Engineer: The target is a Halobacterial output domain-containing protein from Halobellus, possibly just one domain of it.
Target sequence: MEYSPRPETVSGAVVSAVADAEDVSPLELTPLASVLDPDALDALFASDSMAIEEVRFDYEGYTVVIDDNRDVTLLE
Starting antibody Fv (H: heavy chain, L: light chain, each numbered sequentially): VH: QVQLVQSGAEVKKPGSSVKVSCKASGGTFGTHLVSWVRQAPGQGLEWMGGILPGVVVKNYAQKFQGRVTITADESSAYMELSSLRSEDTAVYYCATWYVLDEDPYLEYWGQGTLVTVSS VL: DIQMTQSPSTLSASVGDRVTITCRASQNVKEDVAWYQQKPGKAPNLLIYKASTLHTGVPSRFSGSGSGTEFTLTISSLQPDDLATYYCQQYYKRFTFGQGTKVEVK

Predicted complex (target, then binder):
């Protein structure tokens, strides 16, 4: 079963998914902002104009995949 | 305010590839999404795809999937088009919009790069 | 894809004339339409977004209107500097441009 909580923002969902996978508090992770702009990531998914099929990036040793349903999947 | 400067004109043979660059003269793109738009001689504008620097975004126009690769770093974006044909002769523009605006209109445009594909 | 159809393709007008260009979308795009001006050899310039919002620095003789499937760009009094090709663009789903309207002087 995929991790499926739907936080208000995509960036929040990414941090939560990685924190859960690492079994740590989000405060113990490398800040997402050091990898990409979290507000820009959130803005990509707030608009239907881009028709985003998928976004991928590396974070905390995972390949983070976000699909068009805003579901976060972590790949090693 | 974003100022975009593109690489110079190129002449290419059919079957080869071209890589056009687009540089933000103020240092970085920040939170601006970079789109690529082309215009064949005497023709209209055609959107090719876009990228948010720092992430891989799967968002290319279907016509160009398989032949186009769009990449970026903090200050530069790149569009590479492979298997060139004479029909790919066009001016290629980069353009940006501030991603935190709710309307993704293309606010800033580079000067354009002429790519000529001929034998 | 959502098609954007402009009319007319070419328009001849005199300085001082009121010019109207129309753009029709193949489906409802709400107000998610922008207009661009392009002079020969230059990159496009944004004029209007969200159907009717004038971009900063654009002269007030330019105006836009419409919603749904029908949109207009109006130049209230054509100036020599307005001789250009004009494009509409929807950004409701993906991005598609109209074919353009070339404005020429009589």
């Amino acid at each position: 079963m995929e991790y499926s909580p739907r936080p208000e923002t995509v960036s929040g969902a990414v941090v939560s998914a990685v924190a859960d996978a690492e079994d740590v508090s989000p405060l113990e992770l490398t800040p997402l902002a050091s990898v990409l702009d979290p507000d820009a990531l959130d803005a990509l998914f707030a608009s239907d104009s881009m028709a985003i099929e998928e976004v991928r990036f590396d974070y905390e040793g995972y390949t983070v995949v976000i699909d068009d349903n805003r579901d976060v999947t972590l790949l090693e | 305010q974003v100022q975009l400067v593109q690489s110079g004109a190129e002449v290419k043979k059919p079957g080869s590839s071209v890589k056009v660059s687009c540089k933000a003269s103020g240092g970085t793109f920040g939170t601006h999404l970079v789109s690529w738009v082309r215009q064949a001689p005497g023709q209209g504008l055609e959107w090719m795809g876009g990228i948010l620097p720092g992430v891989v975004v799967k968002n290319y126009a279907q016509k160009f999937q398989g032949r186009v690769t769009i990449t970026a770093d903090e200050s530069s974006a790149y569009m590479e088009l492979s298997s060139l044909r004479s029909e790919d002769t066009a001016v290629y523009y980069c353009a940006t919009w501030y991603v935190l605006d709710e309307d993704p209109y293309l606010e800033y445009w580079g000067q354009g790069t002429l790519v000529t594909v001929s034998s | 894809d959502i098609q954007m159809t402009q009319s007319p393709s070419t328009l001849s007008a005199s300085v001082g004339d009121r010019v109207t260009i129309t753009c029709r979308a193949s489906q409802n795009v709400k107000e998610d339409v922008a207009w661009y001006q392009q002079k020969p050899g230059k990159a496009p310039n944004l004029l209007i977004y969200k159907a009717s919002t004038l971009h900063t620095g654009v002269p007030s003789r330019f105006s836009g209107s419409g919603s749904g499937t029908e949109f207009t760009l109006t130049i209230s009094s054509l100036q020599p500097d307005d001789l250009a090709t004009y494009y509409c663009q929807q950004y409701y789903k993906r991005f598609t441009f109209g074919q353009g309207t070339k404005v020429e002087v009589k």

Analyst: All structures here are computed, and every change in binding is read from how a structure prediction model scores that variant's interface; nothing is measured.

Engineer: The first edit is H:T31->N, in CDR-H1. What does the old residue touch, and what does the edit do?

Analyst: H:T31 packs against D37, an acidic loop residue of the target. The variant scores above the starting design, so N31 is carried forward. H:N31 still packs on D37 and adds a hydrogen bond to it. Asparagine's polar amide probably suits an acidic neighbor better than threonine's smaller, partly greasy side chain. Nearby, H:V57 gains packing on target I52 while H:V55 loses L36.

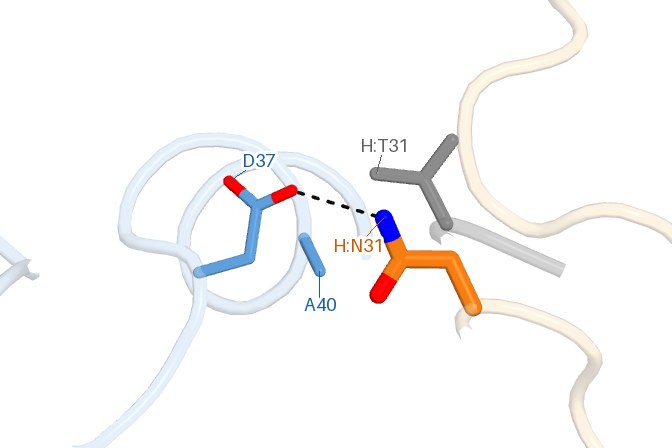
Close-up of H:T31->N, with the old side chain gray, the new one orange and target residues D37 and A40 blue. Dashes in these pictures mark polar contacts in a single prediction; the description keeps to bonds found in a majority of the models.

Engineer: Next is a pair in CDR-H3: H:V99->T + H:L100->Y. What is at stake there?

Analyst: Both old residues are greasy. H:V99 packs on target A40, and H:L100 on D39 and A40, all on a helix.

Engineer: And the result?

Analyst: Predicted binding is far weaker, and the running best stays as it is. Neither new side chain is placed with confidence, so there are no new contacts to interpret. One edit adds polarity and the other adds bulk, and either could disturb a small hydrophobic contact. The pair doesn't show which matters more.

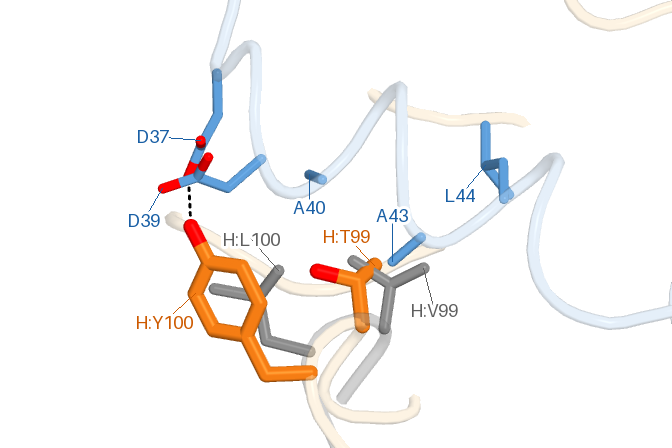
Close-up of H:V99->T and H:L100->Y, with target residues D37, D39, A40, A43 and L44.

Engineer: Now the light chain: L:K93->R, in CDR-L3.

Analyst: L:K93 sits at the rim, making only slight contact with target D48 and S49. The variant scores level with the running best, and the edit isn't kept. L:R93 makes the same light contact. Both side chains are long and positively charged, which likely explains why so little changes.

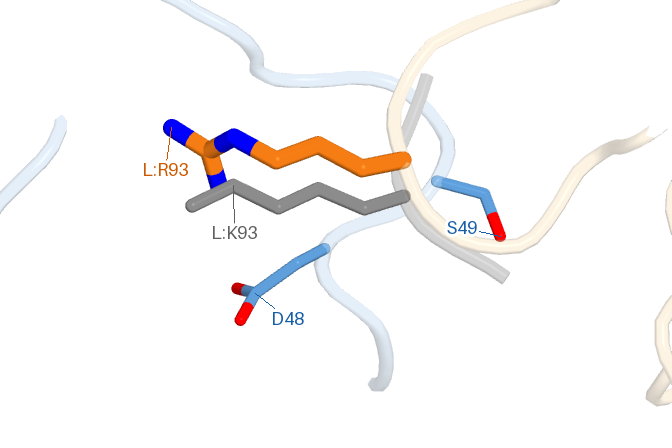
Close-up of L:K93->R, with target residues D48 and S49.

Engineer: H:G54->S, in CDR-H2. Does the glycine touch the target at all?

Analyst: Not steadily. In silico, the variant neither outperforms nor underperforms the running best, so G54 stays. H:S54 grazes L36, D37 and A40, and H:V55 picks up packing on A40 and L41. Against that, the model loses the backbone hydrogen bonds from H:V56 to target R56 and from H:K58 to E53. Those gains and losses may roughly cancel.

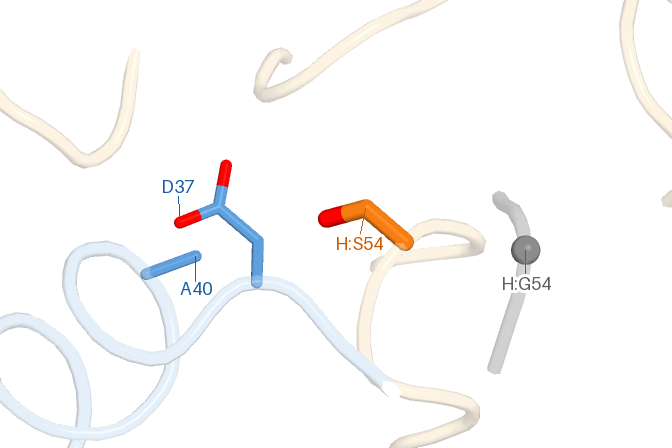
Close-up of H:G54->S, the old binder laid onto the new pose, with target residues D37 and A40.

Engineer: The next variant joins two loops: H:L52->I + L:K93->Q. What do the old residues do?

Analyst: H:L52, in CDR-H2, packs on target L44. L:K93 is the lightly touching rim residue from before.

Engineer: How does it fare?

Analyst: It scores below the running best, and neither edit is kept. Neither new side chain has a dependable position in the model. Isoleucine is as greasy as leucine but shaped differently, and glutamine gives up lysine's charge near acidic D48. Either could contribute, and no variant separates them.

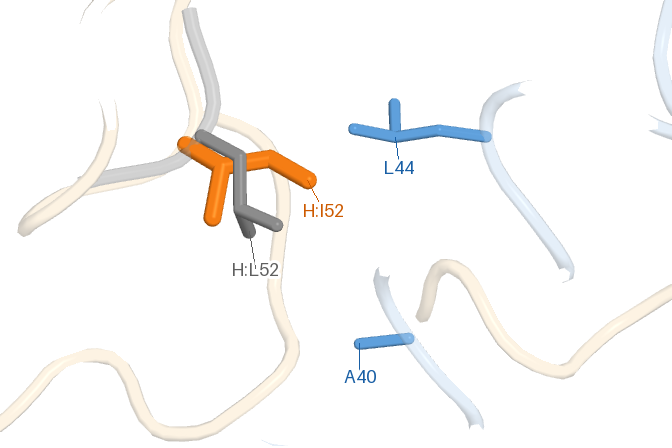
Close-up of H:L52->I, with target residues A40 and L44.

Engineer: Back to CDR-H3 with H:L100->V + H:P104->G.

Analyst: H:L100 packs on target D39 and A40, while H:P104 has a faint contact with S49. The edits are predicted to weaken binding, so both old residues remain. The model places neither replacement confidently. Valine is shorter than leucine and may fill less of the space by the helix, while glycine makes the loop more flexible. The two effects can't be told apart here.

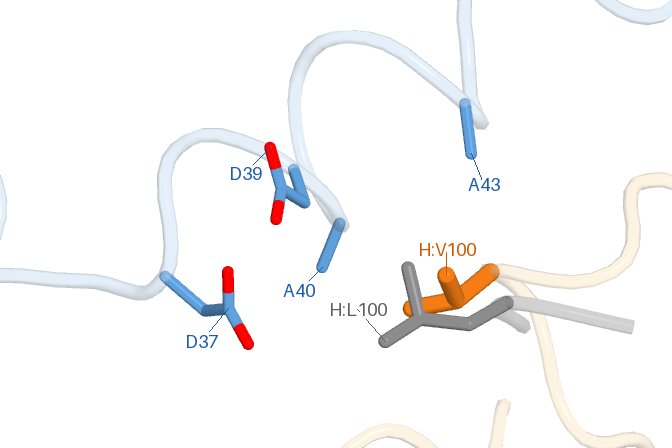
Close-up of H:L100->V, with target residues D37, D39, A40 and A43.

Engineer: H:V57->T, in CDR-H2. What does the valine contribute?

Analyst: It packs on target I52 and V55. Predicted binding is essentially unchanged by the edit, and V57 stays for now. H:T57 keeps the packing on I52 but not on V55. Threonine is close to valine in size, so it can probably occupy the same spot at little cost.

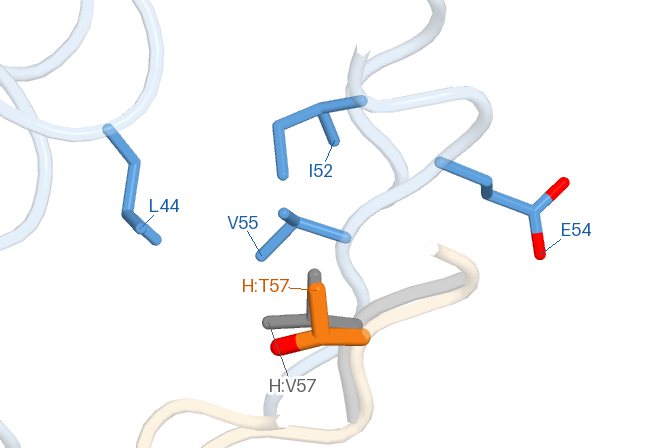
Close-up of H:V57->T, with target residues L44, I52, E54 and V55.

Engineer: H:P104->L takes the CDR-H3 proline on its own this time.

Analyst: The proline's only contact is that faint one with S49. The variant underperforms the running best in silico, and P104 is retained. H:L104 has no reliable placement against the target. With so little contact to lose, the proline may matter more for holding the loop's shape than for touching the target, though the contacts don't prove it.

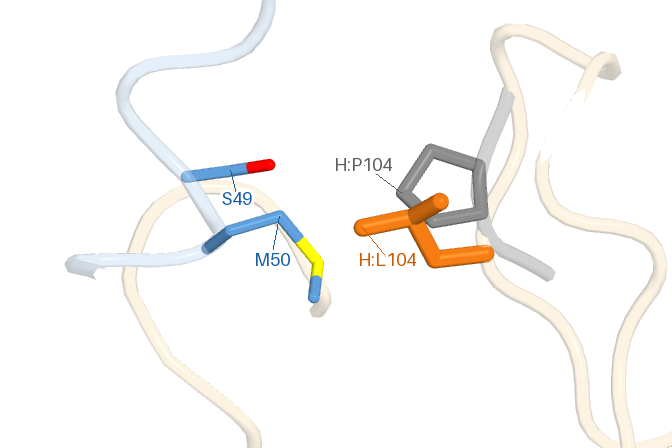
Close-up of H:P104->L, with target residues S49 and M50.

Engineer: L:Y92->L, in CDR-L3, removes an aromatic ring. Was the ring doing much?

Analyst: It only skims target D48 and S49. The variant scores about even with the running best, and Y92 is kept. H:K58 loses its packing on E54, but L:L92 skims the same two residues as the tyrosine did. A side chain with so little contact probably has little to lose.

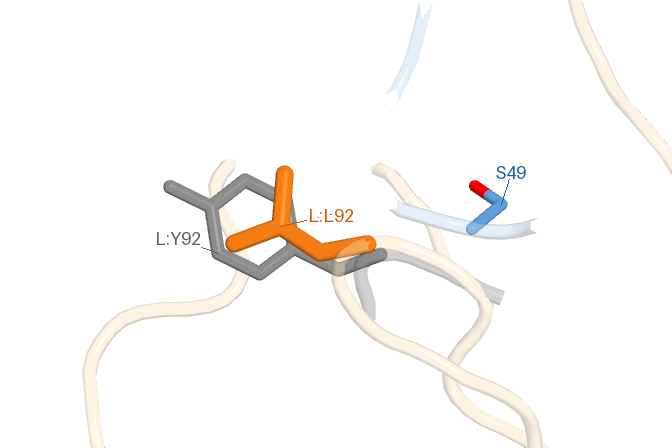
Close-up of L:Y92->L, with target residue S49.

Engineer: H:K58->R swaps one positive charge for another in CDR-H2.

Analyst: H:K58 is well connected. Its backbone hydrogen-bonds with the backbones of target E53 and E54, and its side chain packs on E54 and forms a salt bridge with it. The edit leaves predicted binding much where it was, so K58 stays. H:R58 keeps the packing, the salt bridge and the backbone bond to E54, but loses the one to E53 and comes near the like-charged target R56. The preserved charge pairing probably accounts for most of the tie.

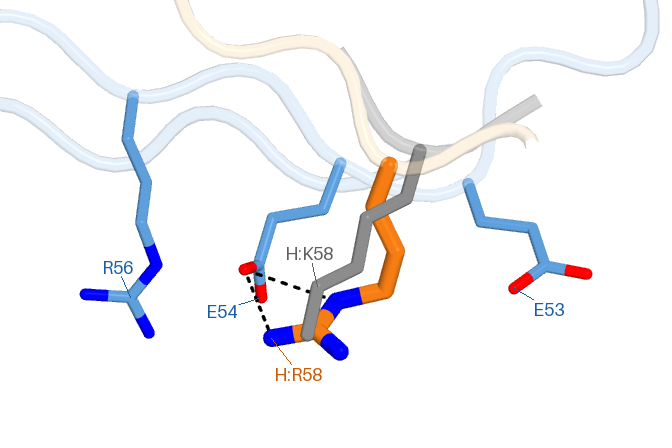
Close-up of H:K58->R, with target residues E53, E54 and R56.

Engineer: H:N31->S revisits the position already changed from threonine.

Analyst: H:N31 packs on target D37 and hydrogen-bonds to it. The variant scores below the running best, so N31 stays. H:S31 has no settled position in the model. Serine is polar too, but shorter, so it may not reach D37 as well.

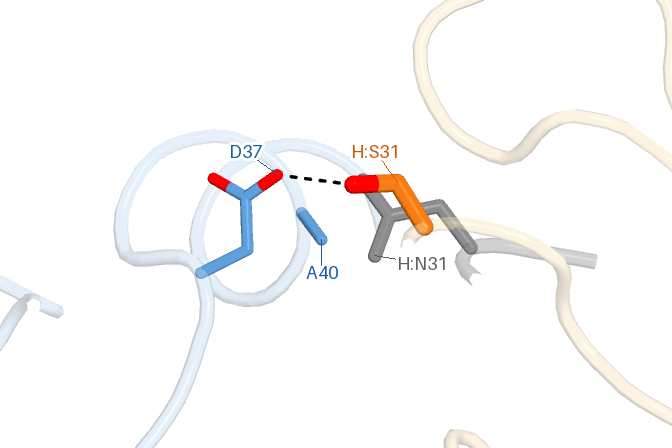
Close-up of H:N31->S, with target residues D37 and A40.

Engineer: Now H:L33->Y + H:V57->T, which puts the threonine together with a new aromatic in CDR-H1.

Analyst: H:L33 packs on target M50, and H:V57 on I52 and V55.

Engineer: What does the pair do?

Analyst: It is predicted to strengthen binding, and both edits join N31 in the running best. H:Y33 packs on I52, while H:T57 packs on V55 and its side chain hydrogen-bonds to the backbone of R56. H:K58 and H:N59 each lose a packing contact. Because threonine alone tied earlier, the tyrosine is a likely contributor, perhaps through its larger aromatic surface. Still, L33->Y isn't tested alone, so the gain may need both.

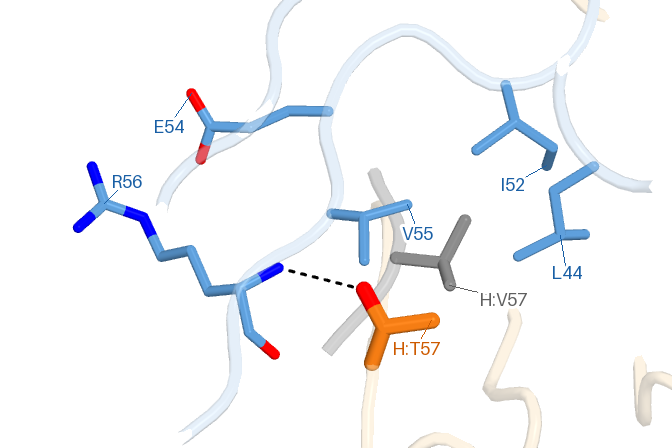
Close-up of H:V57->T, with target residues L44, I52, E54, V55 and R56.

Engineer: H:N59->F + L:Y92->F, one edit in each chain.

Analyst: In the running best, H:N59 packs on target I52, and its side chain hydrogen-bonds to the backbone of E54. L:Y92 now has a backbone-to-backbone hydrogen bond with M50. The variant scores lower than the running best, and both edits are dropped. H:F59 packs on M50, and L:F92 only brushes D48 and S49, so both of those hydrogen bonds disappear. Phenylalanine can't replace the asparagine's side-chain bond, which may be part of the cost. The paired test leaves the split open.

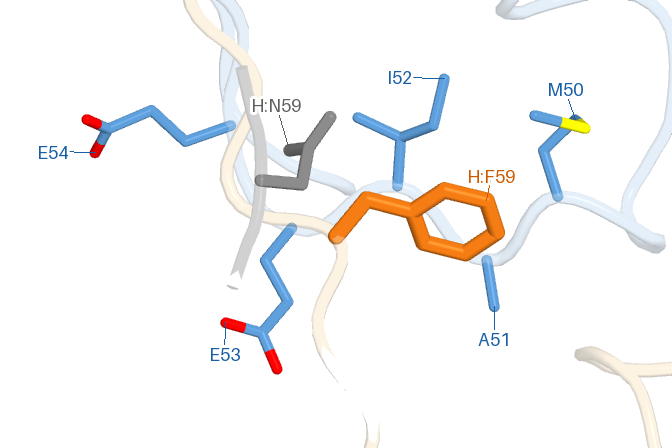
Close-up of H:N59->F, with target residues M50, A51, I52, E53 and E54.

Engineer: L:R94->G, in CDR-L3, takes away an entire charged side chain. What was it doing?

Analyst: It packs on target E53 and forms a salt bridge with it.

Engineer: So what happens without it?

Analyst: The variant scores far above the running best, and G94 is carried forward. L:G94 has a backbone-to-backbone hydrogen bond with S49. H:K58 now packs on both E53 and E54, and the side chain of H:N59 hydrogen-bonds to the backbone of M50. Losing a salt bridge would normally count against a design, so the likelier explanation is size: without the bulky arginine, the chains may settle closer to the target.

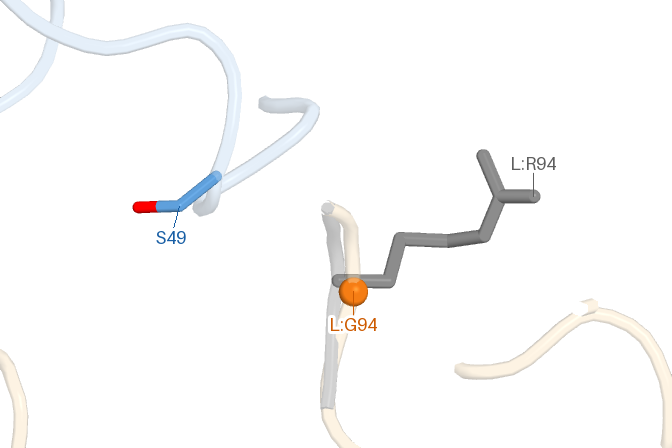
Close-up of L:R94->G, the old binder laid onto the new pose, with target residue S49.

Engineer: L:K93->R comes up again, now beside that glycine.

Analyst: L:K93 has just a light touch on target S49. Once more the variant matches the running best, and K93 stays. L:R93 touches S49 just as lightly. The charge is the same and the contact is minor, so a tie is unsurprising.

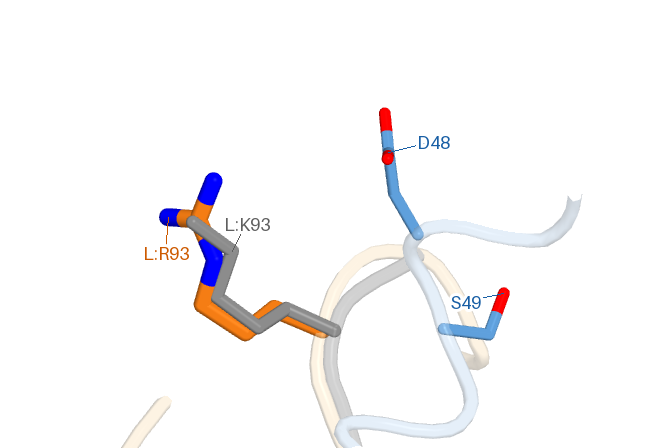
Close-up of L:K93->R in the updated running best, with target residues D48 and S49.

Engineer: L:D32->N, in CDR-L1, removes a negative charge.

Analyst: L:D32 has no steady contact with the target. The edit is predicted to diminish binding, and D32 remains. Yet L:N32 gains a hydrogen bond to target D48 and packs on S49. The whole pose shifts as well: H:Y33 trades L44 and M50 for I52, and H:V55 loses V55. The new local contacts look favorable, so they don't explain the drop.

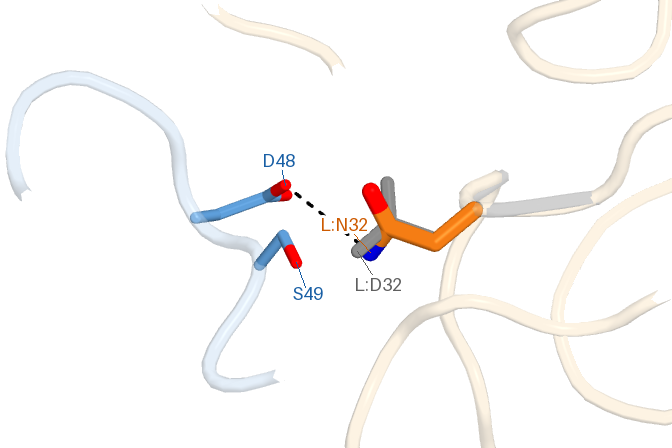
Close-up of L:D32->N, the old binder laid onto the new pose, with target residues D48 and S49.

Engineer: H:K58->E reverses the charge at a position where arginine was tried before.

Analyst: H:K58 packs on target E53 and E54 and shares backbone hydrogen bonds with both. The variant falls far below the running best, and K58 stays. H:E58 keeps no steady contact with the target, and the pose shifts. The plain inference is repulsion, since a negative side chain is being set against two negative glutamates.

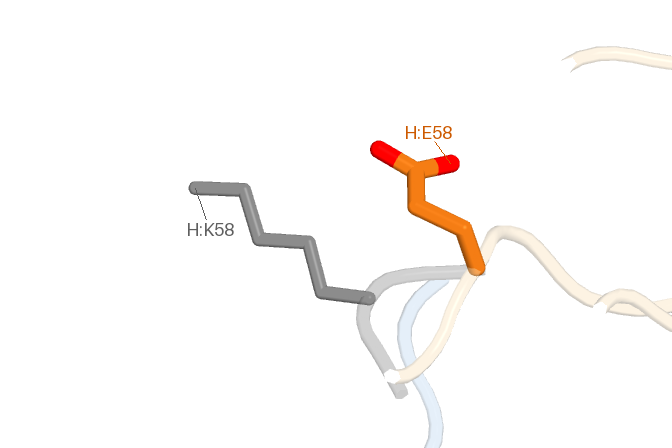
Close-up of H:K58->E, the old binder laid onto the new pose, with no target residue close enough to be drawn.

Engineer: Which design stands at the end?

Analyst: The one from the L:R94->G trial, carrying H:T31->N, H:L33->Y, H:V57->T and L:R94->G. It scores far above the starting design, though the model is only moderately confident in its interface.
Final design: VH: QVQLVQSGAEVKKPGSSVKVSCKASGGTFGNHYVSWVRQAPGQGLEWMGGILPGVVTKNYAQKFQGRVTITADESSAYMELSSLRSEDTAVYYCATWYVLDEDPYLEYWGQGTLVTVSS VL: DIQMTQSPSTLSASVGDRVTITCRASQNVKEDVAWYQQKPGKAPNLLIYKASTLHTGVPSRFSGSGSGTEFTLTISSLQPDDLATYYCQQYYKGFTFGQGTKVEVK

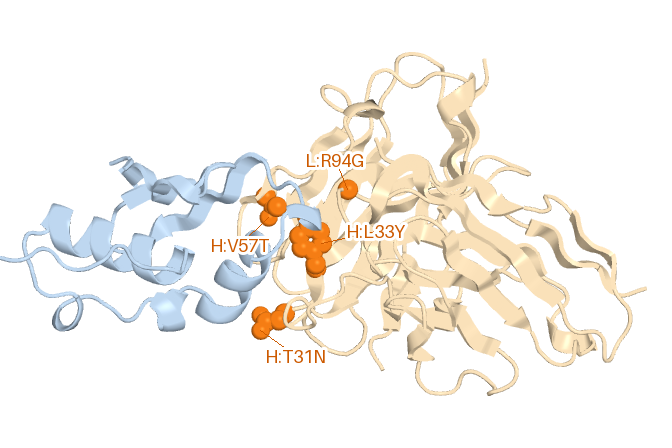
The whole final complex, target pale blue and binder pale orange, with the side chains that differ from the start as orange spheres.

Engineer: What does this target want from a binder?

Analyst: The predictions favor greasy side chains over the helix and polar or positive ones at its acidic neighbors. In the final model, H:L52, H:V99 and H:L100 cover target A40 and L44 along with D39 and A43, while H:Y33, H:W97 and L:F95 meet M50. Keep H:V99 and H:L100 hydrophobic: the threonine and tyrosine pair scores far lower. Leucine also looks preferable at H:52 and H:100, but isoleucine and valine were each tried only alongside another edit.

Engineer: And the polar positions?

Analyst: At H:31, facing D37, asparagine outscores both threonine and serine. At H:58, facing E53 and E54, keep a positive charge: arginine ties with lysine, and glutamate is strongly disfavored. Asparagine is the safer choice at H:59, though phenylalanine was tested there only in a pair.

Engineer: Where is there freedom, and where is there risk?

Analyst: H:54 tolerates glycine or serine, L:93 lysine or arginine, and L:92 tyrosine or leucine, at least in the backgrounds tried. H:57 accepts valine or threonine, with threonine part of the pair that improves the score. Keep H:P104, since leucine alone lowers the score, and L:D32, even though its contacts don't say why. At L:94, the predictions strongly favor glycine over arginine, so a salt bridge to E53 isn't worth pursuing there. More broadly, a new contact is no guarantee of a better score: L:N32 gains two and still loses ground.